The target is a prophage integrase from Escherichia coli, possibly a single domain of it: MALTDAKIRAAKPTDKAYKLTDGAGMFLLVHPNGSRYWRLRYRILGKEKTLALGVYPEVSLSEARTKRDEAPKTDFGGG

The starting binder is a 120-residue nanobody: DVQLVESGGGLVQPGGSLRLSCAASGDTSSIFLEGWYRQAPGKQRELVATIFDDDDTNYADSVKGRFTISRDNAKNTVYLQMNSLRPEDTAVYYCNAAAFAQDDFIADYWGQGTLVTVSS

This is the structural model for those sequences.
């Protein structure tokens, strides 16, 4: 299910990392240090990898989606 | 089905150094974030350091400049180099790996811990 600004603002850090998924491989990682990292999941040679898209809120939800859509074309293992 | 085994803990004097290792085995193909946490007696487990699959690192403020996290992908091993150790660094240190799981979940794997004691 796609993210909203409301869901992002409501997300609080916990004692371990968790993620909020937006779609097409992009998610926001809520780090225990309080930072929130935009990451793009992809698969290459049978291994999951991520690409950094920036840090929320410096990079907004809409900017992150633009970066996702402009990322080099690779096989995405959606999850 | 990821197994994590920590090693390298022990007794060290203040100002000393230790290097912790975390060897991962099993199906490691979906791991994207690894890290070290610690738990001192009577306290809650706290973050020490993390490393993403692209080598981007993060540290707790209390260890910045003293501890370094790194990874050797050929050995499936994550390290924590701990320098300038202080008595307050005394804790059981746990290795953690976060992997993609079904749907929106992260699968978390934890080692059994390695004890670090910093005492004069």
């Amino acid at each position: 299910m796609a993210l909203t600004d409301a869901k992002i603002r409501a997300a609080k850090p916990t004692d371990k990392a968790y993620k909020l998924t937006d779609g097409a491989g992009m998610f926001l990682l809520v780090h225990p240090n309080g930072s929130r990292y935009w990451r793009l999941r992809y698969r290459i040679l049978g291994k999951e990898k991520t690409l950094a898209l920036g840090v929320y809120p410096e990079v907004s939800l809409s900017e992150a989606r633009t970066k996702r859509d402009e990322a080099p074309k690779t096989d995405f293992g959606g999850g | 089905d990821v197994q994590l085994v920590e090693s390298g803990g022990g007794l060290v004097q203040p100002g000393g150094s230790l290097r912790l290792s975390c060897a991962a085995s099993g199906d490691t193909s979906s791991i994207f974030l690894e890290g070290w946490y610690r738990q001192a007696p009577g306290k809650q487990r706290e973050l020490v350091a993390t490393i993403f699959d692209d080598d981007d690192t993060n540290y707790a403020d209390s260890v910045k400049g003293r501890f370094t996290i790194s990874r050797d992908n050929a050995k499936n091993t994550v390290y924590l180099q701990m320098n300038s150790l202080r008595p307050e660094d005394t804790a059981v240190y746990y290795c953690n790996a976060a992997a993609f799981a079904q749907d929106d979940f992260i699968a978390d794997y934890w080692g059994q811990g390695t004890l670090v004691t910093v005492s004069s």

The site is a set of target strands bearing aromatic and aliphatic residues (Y18, F27, L29, H31, Y37) and basic ones (K19, R39, R41, K49), with loops at K16 and P32. Numbering is sequential along each chain, not by an antibody scheme. Every structure and outcome here is a model's prediction, with nothing measured in a lab. Each step is compared with the reference, the best design so far.

## Step 1: F32M

What does F32M do in the binder's CDR1, where the ring rests on target F27, L29 and T50? Predicted binding is sharply reduced, and the model cannot place the binder reliably. Flexible methionine probably fills this patch less well than a flat ring.

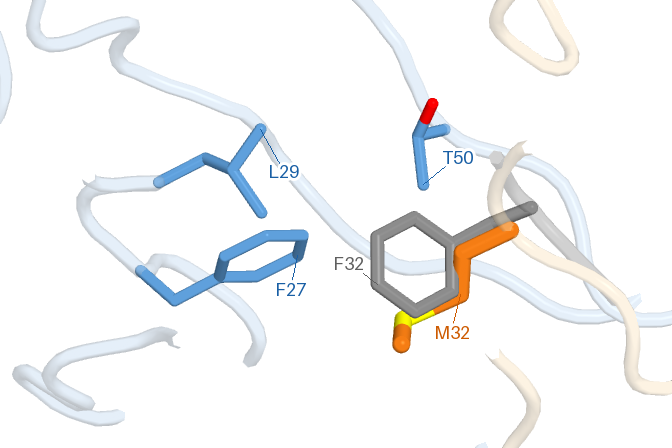
F32M overlaid on the earlier pose by target F27, L29 and T50, with the old side chain gray, the new one orange and target residues blue. In every panel, a dashed line is a polar contact in that particular model; the text follows the consensus of the predictions, so the two can differ.

## Step 2: F32L

How does F32L fare against the same three target residues? It is a far poorer predicted binder, again with no dependable pose. Two greasy replacements now suggest that aromatic shape matters beyond hydrophobicity.

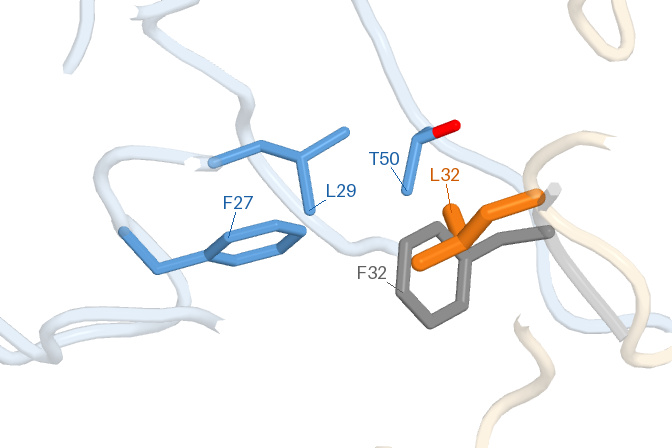
F32L beside target F27, L29 and T50.

## Step 3: F100G

What follows from F100G, which removes a CDR3 ring touching target K19, F27, R41, E48 and T50? The variant is much less likely to bind, by the model. Glycine only grazes K19, R41 and E48, and binder S29 loses its backbone hydrogen bond to target E48. The ring probably steadies neighboring contacts too.

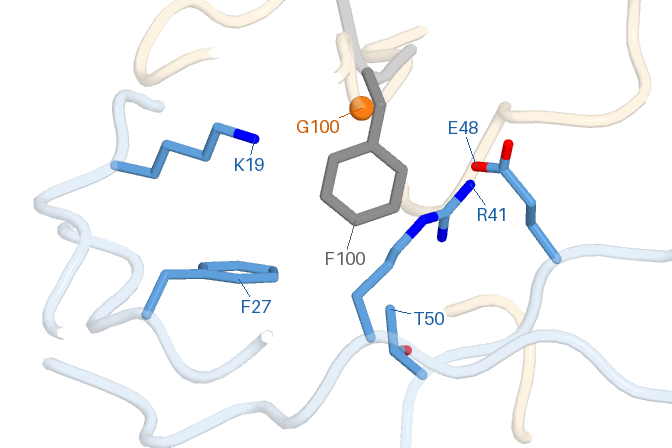
F100G among target K19, F27, R41, E48 and T50.

## Step 4: F52L

In CDR2, binder F52 lies against target L29, Y37 and R39, so what comes of F52L? The design is expected to be a much weaker binder, and its placement is uncertain. Leucine may be too small to span all three.

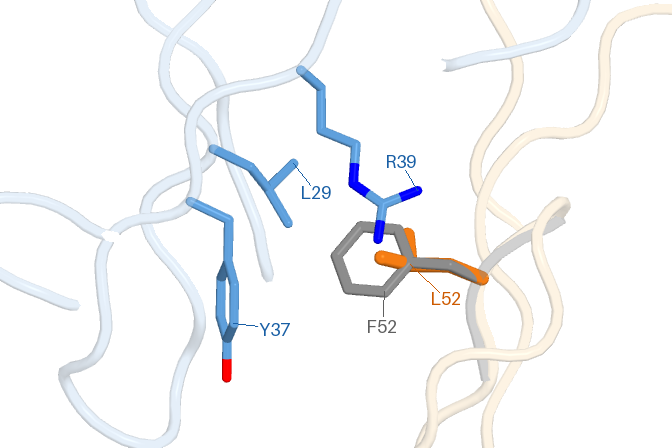
F52L overlaid on the earlier pose by target L29, Y37 and R39.

## Step 5: D53Y

What about D53Y, at a CDR2 aspartate that contacts target K49 and T50 and hydrogen-bonds to T50's side chain and backbone? Predicted binding is greatly reduced. No convincing pose emerges, perhaps because a bulky, neutral ring cannot reproduce those close polar contacts.

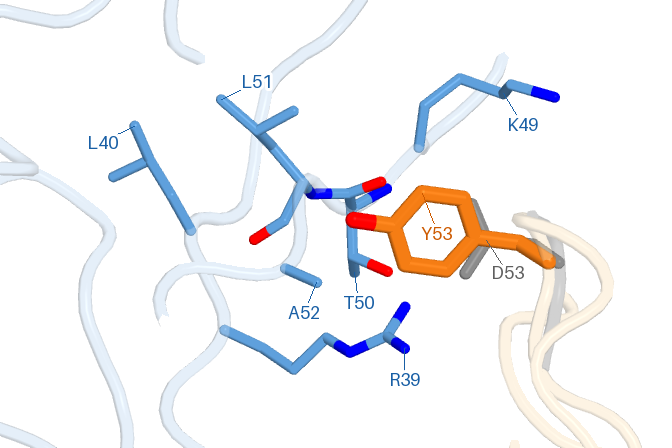
D53Y overlaid on the earlier pose near target R39, K49 and T50.

## Step 6: D56M

How does D56M affect a CDR2 position that only brushes target R39? The variant is expected to be a stronger binder. M56 settles against target Y37, and binder L47 gains contact with target H31. A long nonpolar chain plausibly uses an aromatic surface that aspartate leaves free. This design becomes the reference.

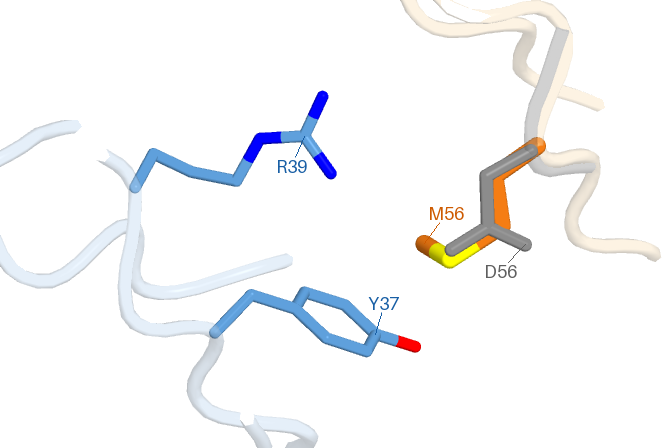
D56M beside target Y37 and R39.

## Step 7: I106L

What changes with I106L, where the binder's CDR3 leans on target Y18 and K19? Predicted binding is improved. Leucine keeps both partners, while binder D104 loses its packing against target T21, so the contacts do not explain the gain. The reference now carries D56M+I106L.

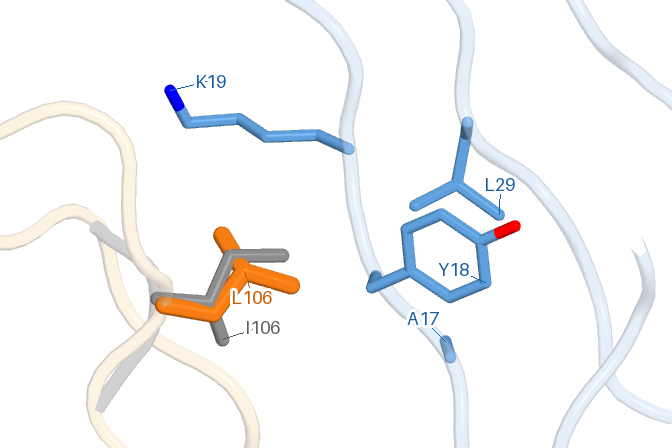
I106L near target A17, Y18, K19 and L29.

## Step 8: D53T

In this reference, binder D53 adds a salt bridge with target R39 to its K49 and T50 contacts; what does D53T do? It gives a far poorer predicted binder with no settled pose. Threonine is small and polar but, like tyrosine, uncharged, which suggests that the carboxylate matters.

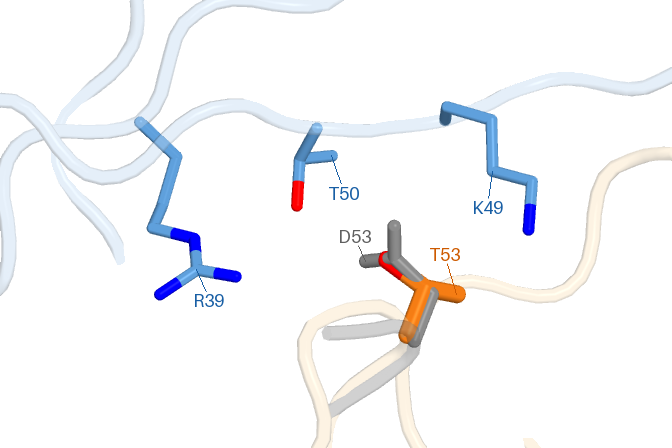
D53T overlaid on the earlier pose by target R39, K49 and T50.

## Step 9: N58G

What is the effect of N58G, at a CDR2 asparagine that touches target H31 and hydrogen-bonds to target Y37? The design is less likely to bind, by the model. Glycine makes no lasting contact, and binder Y37 and D108 stop packing against target P32 and K16, respectively. The missing amide probably loosens the fit.

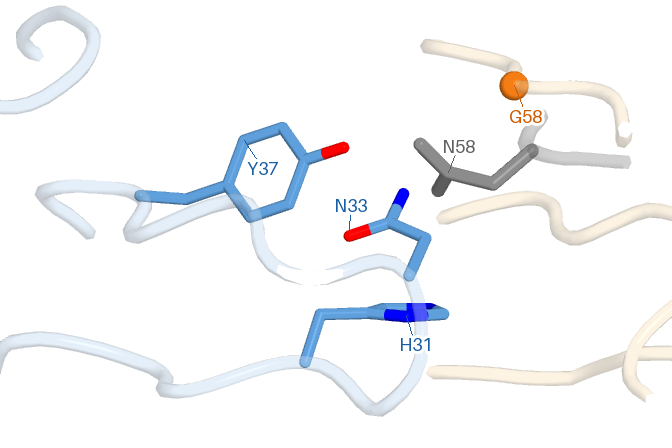
N58G near target H31, N33 and Y37.

## Step 10: F100Y

How does F100Y, one added hydroxyl, sit where the ring meets target K19, F27, R41, E48 and T50? Predicted binding is heavily reduced. Tyrosine hydrogen-bonds to T50 and keeps F27 and R41, but stops packing on K19 and E48. Binder L33, Y37 and L47 also lose contacts, suggesting that the hydroxyl shifts a closely fitted interface.

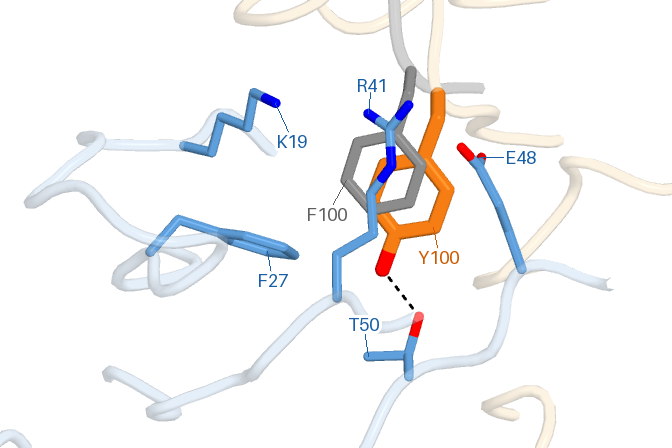
F100Y among target K19, F27, R41, E48 and T50.

## Step 11: D108W

Binder D108, in CDR3, touches target K16 and forms a salt bridge with it; what does D108W bring? The variant is expected to be a much weaker binder. Tryptophan lies against K16 and A17 and hydrogen-bonds to A17's backbone, but the salt bridge goes, as does some packing by binder L33, Y37 and D53. Lost charge and added bulk may both contribute.

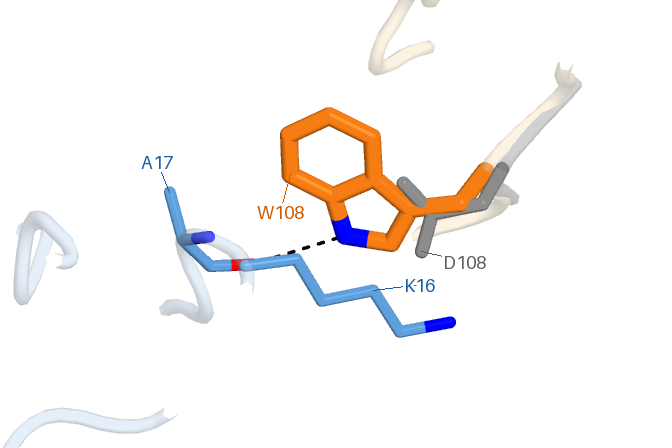
D108W beside target K16 and A17.

## Step 12: F52Y

What happens with F52Y, at the ring that meets target L29, Y37 and R39? The design is far less likely to bind, by the model. Tyrosine keeps L29 and R39 but loses target Y37. Taken with leucine, this suggests a spot closely matched to phenylalanine's size and nonpolar edge.

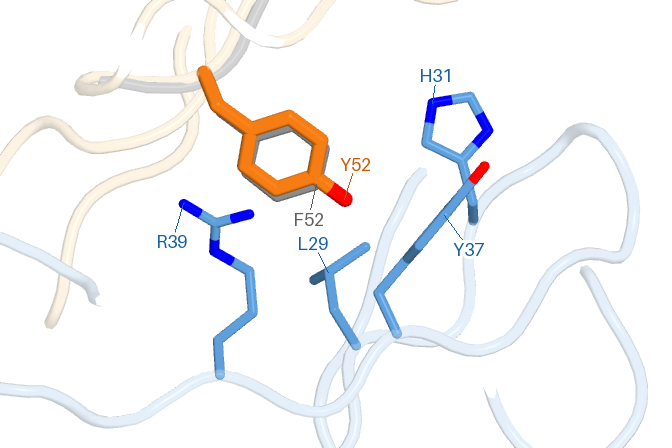
F52Y near target L29, H31, Y37 and R39.

## Step 13: N58L

How does N58L compare with the asparagine that contacts target H31 and hydrogen-bonds to target Y37? It is a much poorer predicted binder. Leucine touches both but cannot make the hydrogen bond, and binder F52 loses target Y37 while binder Y37 loses target P32. Since glycine costs less, leucine may also disturb its neighbors.

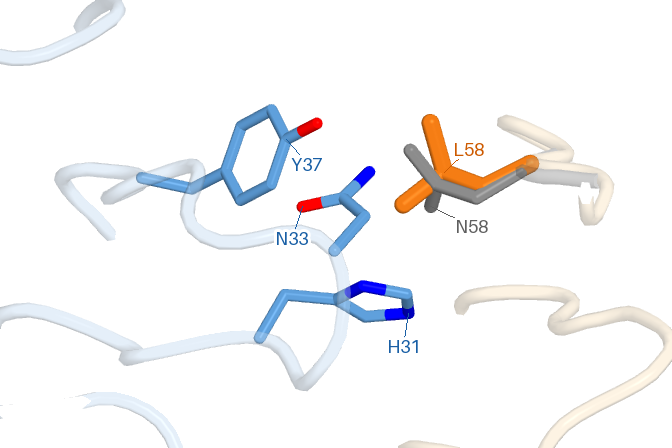
N58L near target H31, N33 and Y37.

## Step 14: D104Y

What does D104Y do in CDR3, where the aspartate hydrogen-bonds to target T21 and makes a backbone hydrogen bond with target K19? Predicted binding is steeply reduced, and the model finds no trustworthy arrangement. A large ring may disrupt this short-range polar fit.

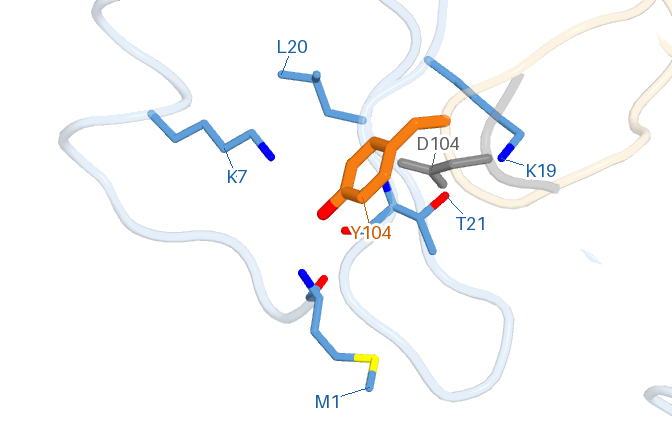
D104Y overlaid on the earlier pose near target K19, L20 and T21.

## Step 15: D108E

And D108E, which lengthens the acid paired with target K16? The variant is expected to be a weaker binder. Both the packing and the salt bridge persist, so the contacts leave the loss unexplained, though it is milder than with tryptophan.

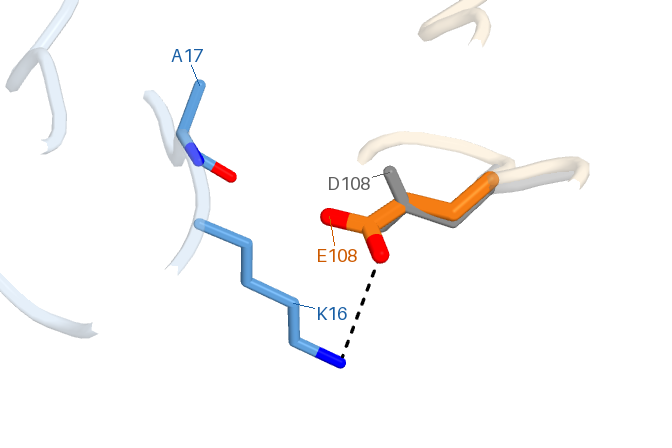
D108E beside target K16 and A17.

## Step 16: D54K

What results from D54K, at a CDR2 aspartate that forms a salt bridge with target R39? The design is much less likely to bind, by the model, and has no reliable pose. Lysine probably replaces attraction with repulsion near target R39 and K49.

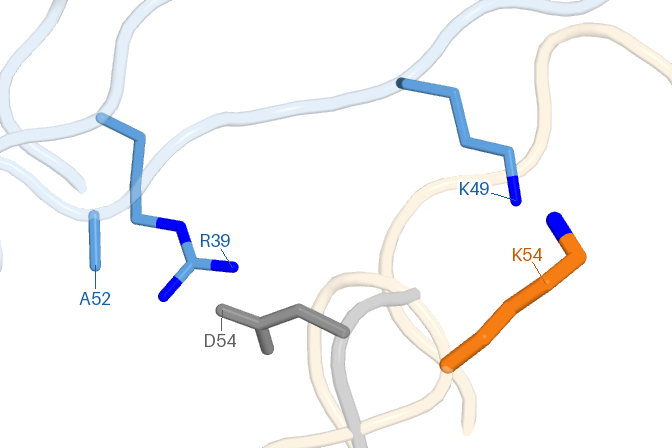
D54K overlaid on the earlier pose by target R39, K49 and A52.

## What the target wants

The best design overall carries D56M+I106L and is a far better predicted binder than the start, with a confidently modelled interface: DVQLVESGGGLVQPGGSLRLSCAASGDTSSIFLEGWYRQAPGKQRELVATIFDDDMTNYADSVKGRFTISRDNAKNTVYLQMNSLRPEDTAVYYCNAAAFAQDDFLADYWGQGTLVTVSS

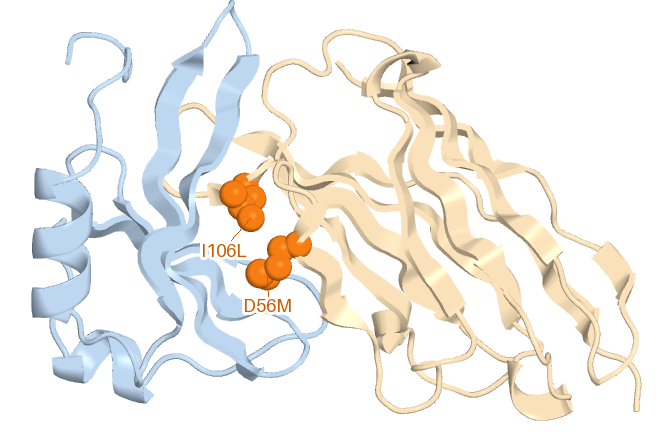
The final complex, with the target pale blue, the binder pale orange and the changed side chains as orange spheres.

The predictions favor three binder phenylalanines at the core: F32 on target F27, L29 and T50; F52 on target L29, Y37 and R39; and F100 between target K19, F27, R41, E48 and T50. Smaller replacements are disfavored at all three, as is tyrosine at 52 and 100.

Around them, the model prefers short polar side chains. Binder D53 and D54 meet target R39, D108 pairs with target K16, D104 hydrogen-bonds to target T21, and N58 to target Y37. The predicted gains come from nonpolar residues: methionine at binder position 56, against target Y37, and leucine at 106, against target Y18 and K19.

The swaps to avoid, by these predictions, put bulky rings in place of the contacting aspartates, remove or reverse negative charge near target R39, lengthen the acid at 108, or give up the amide at 58.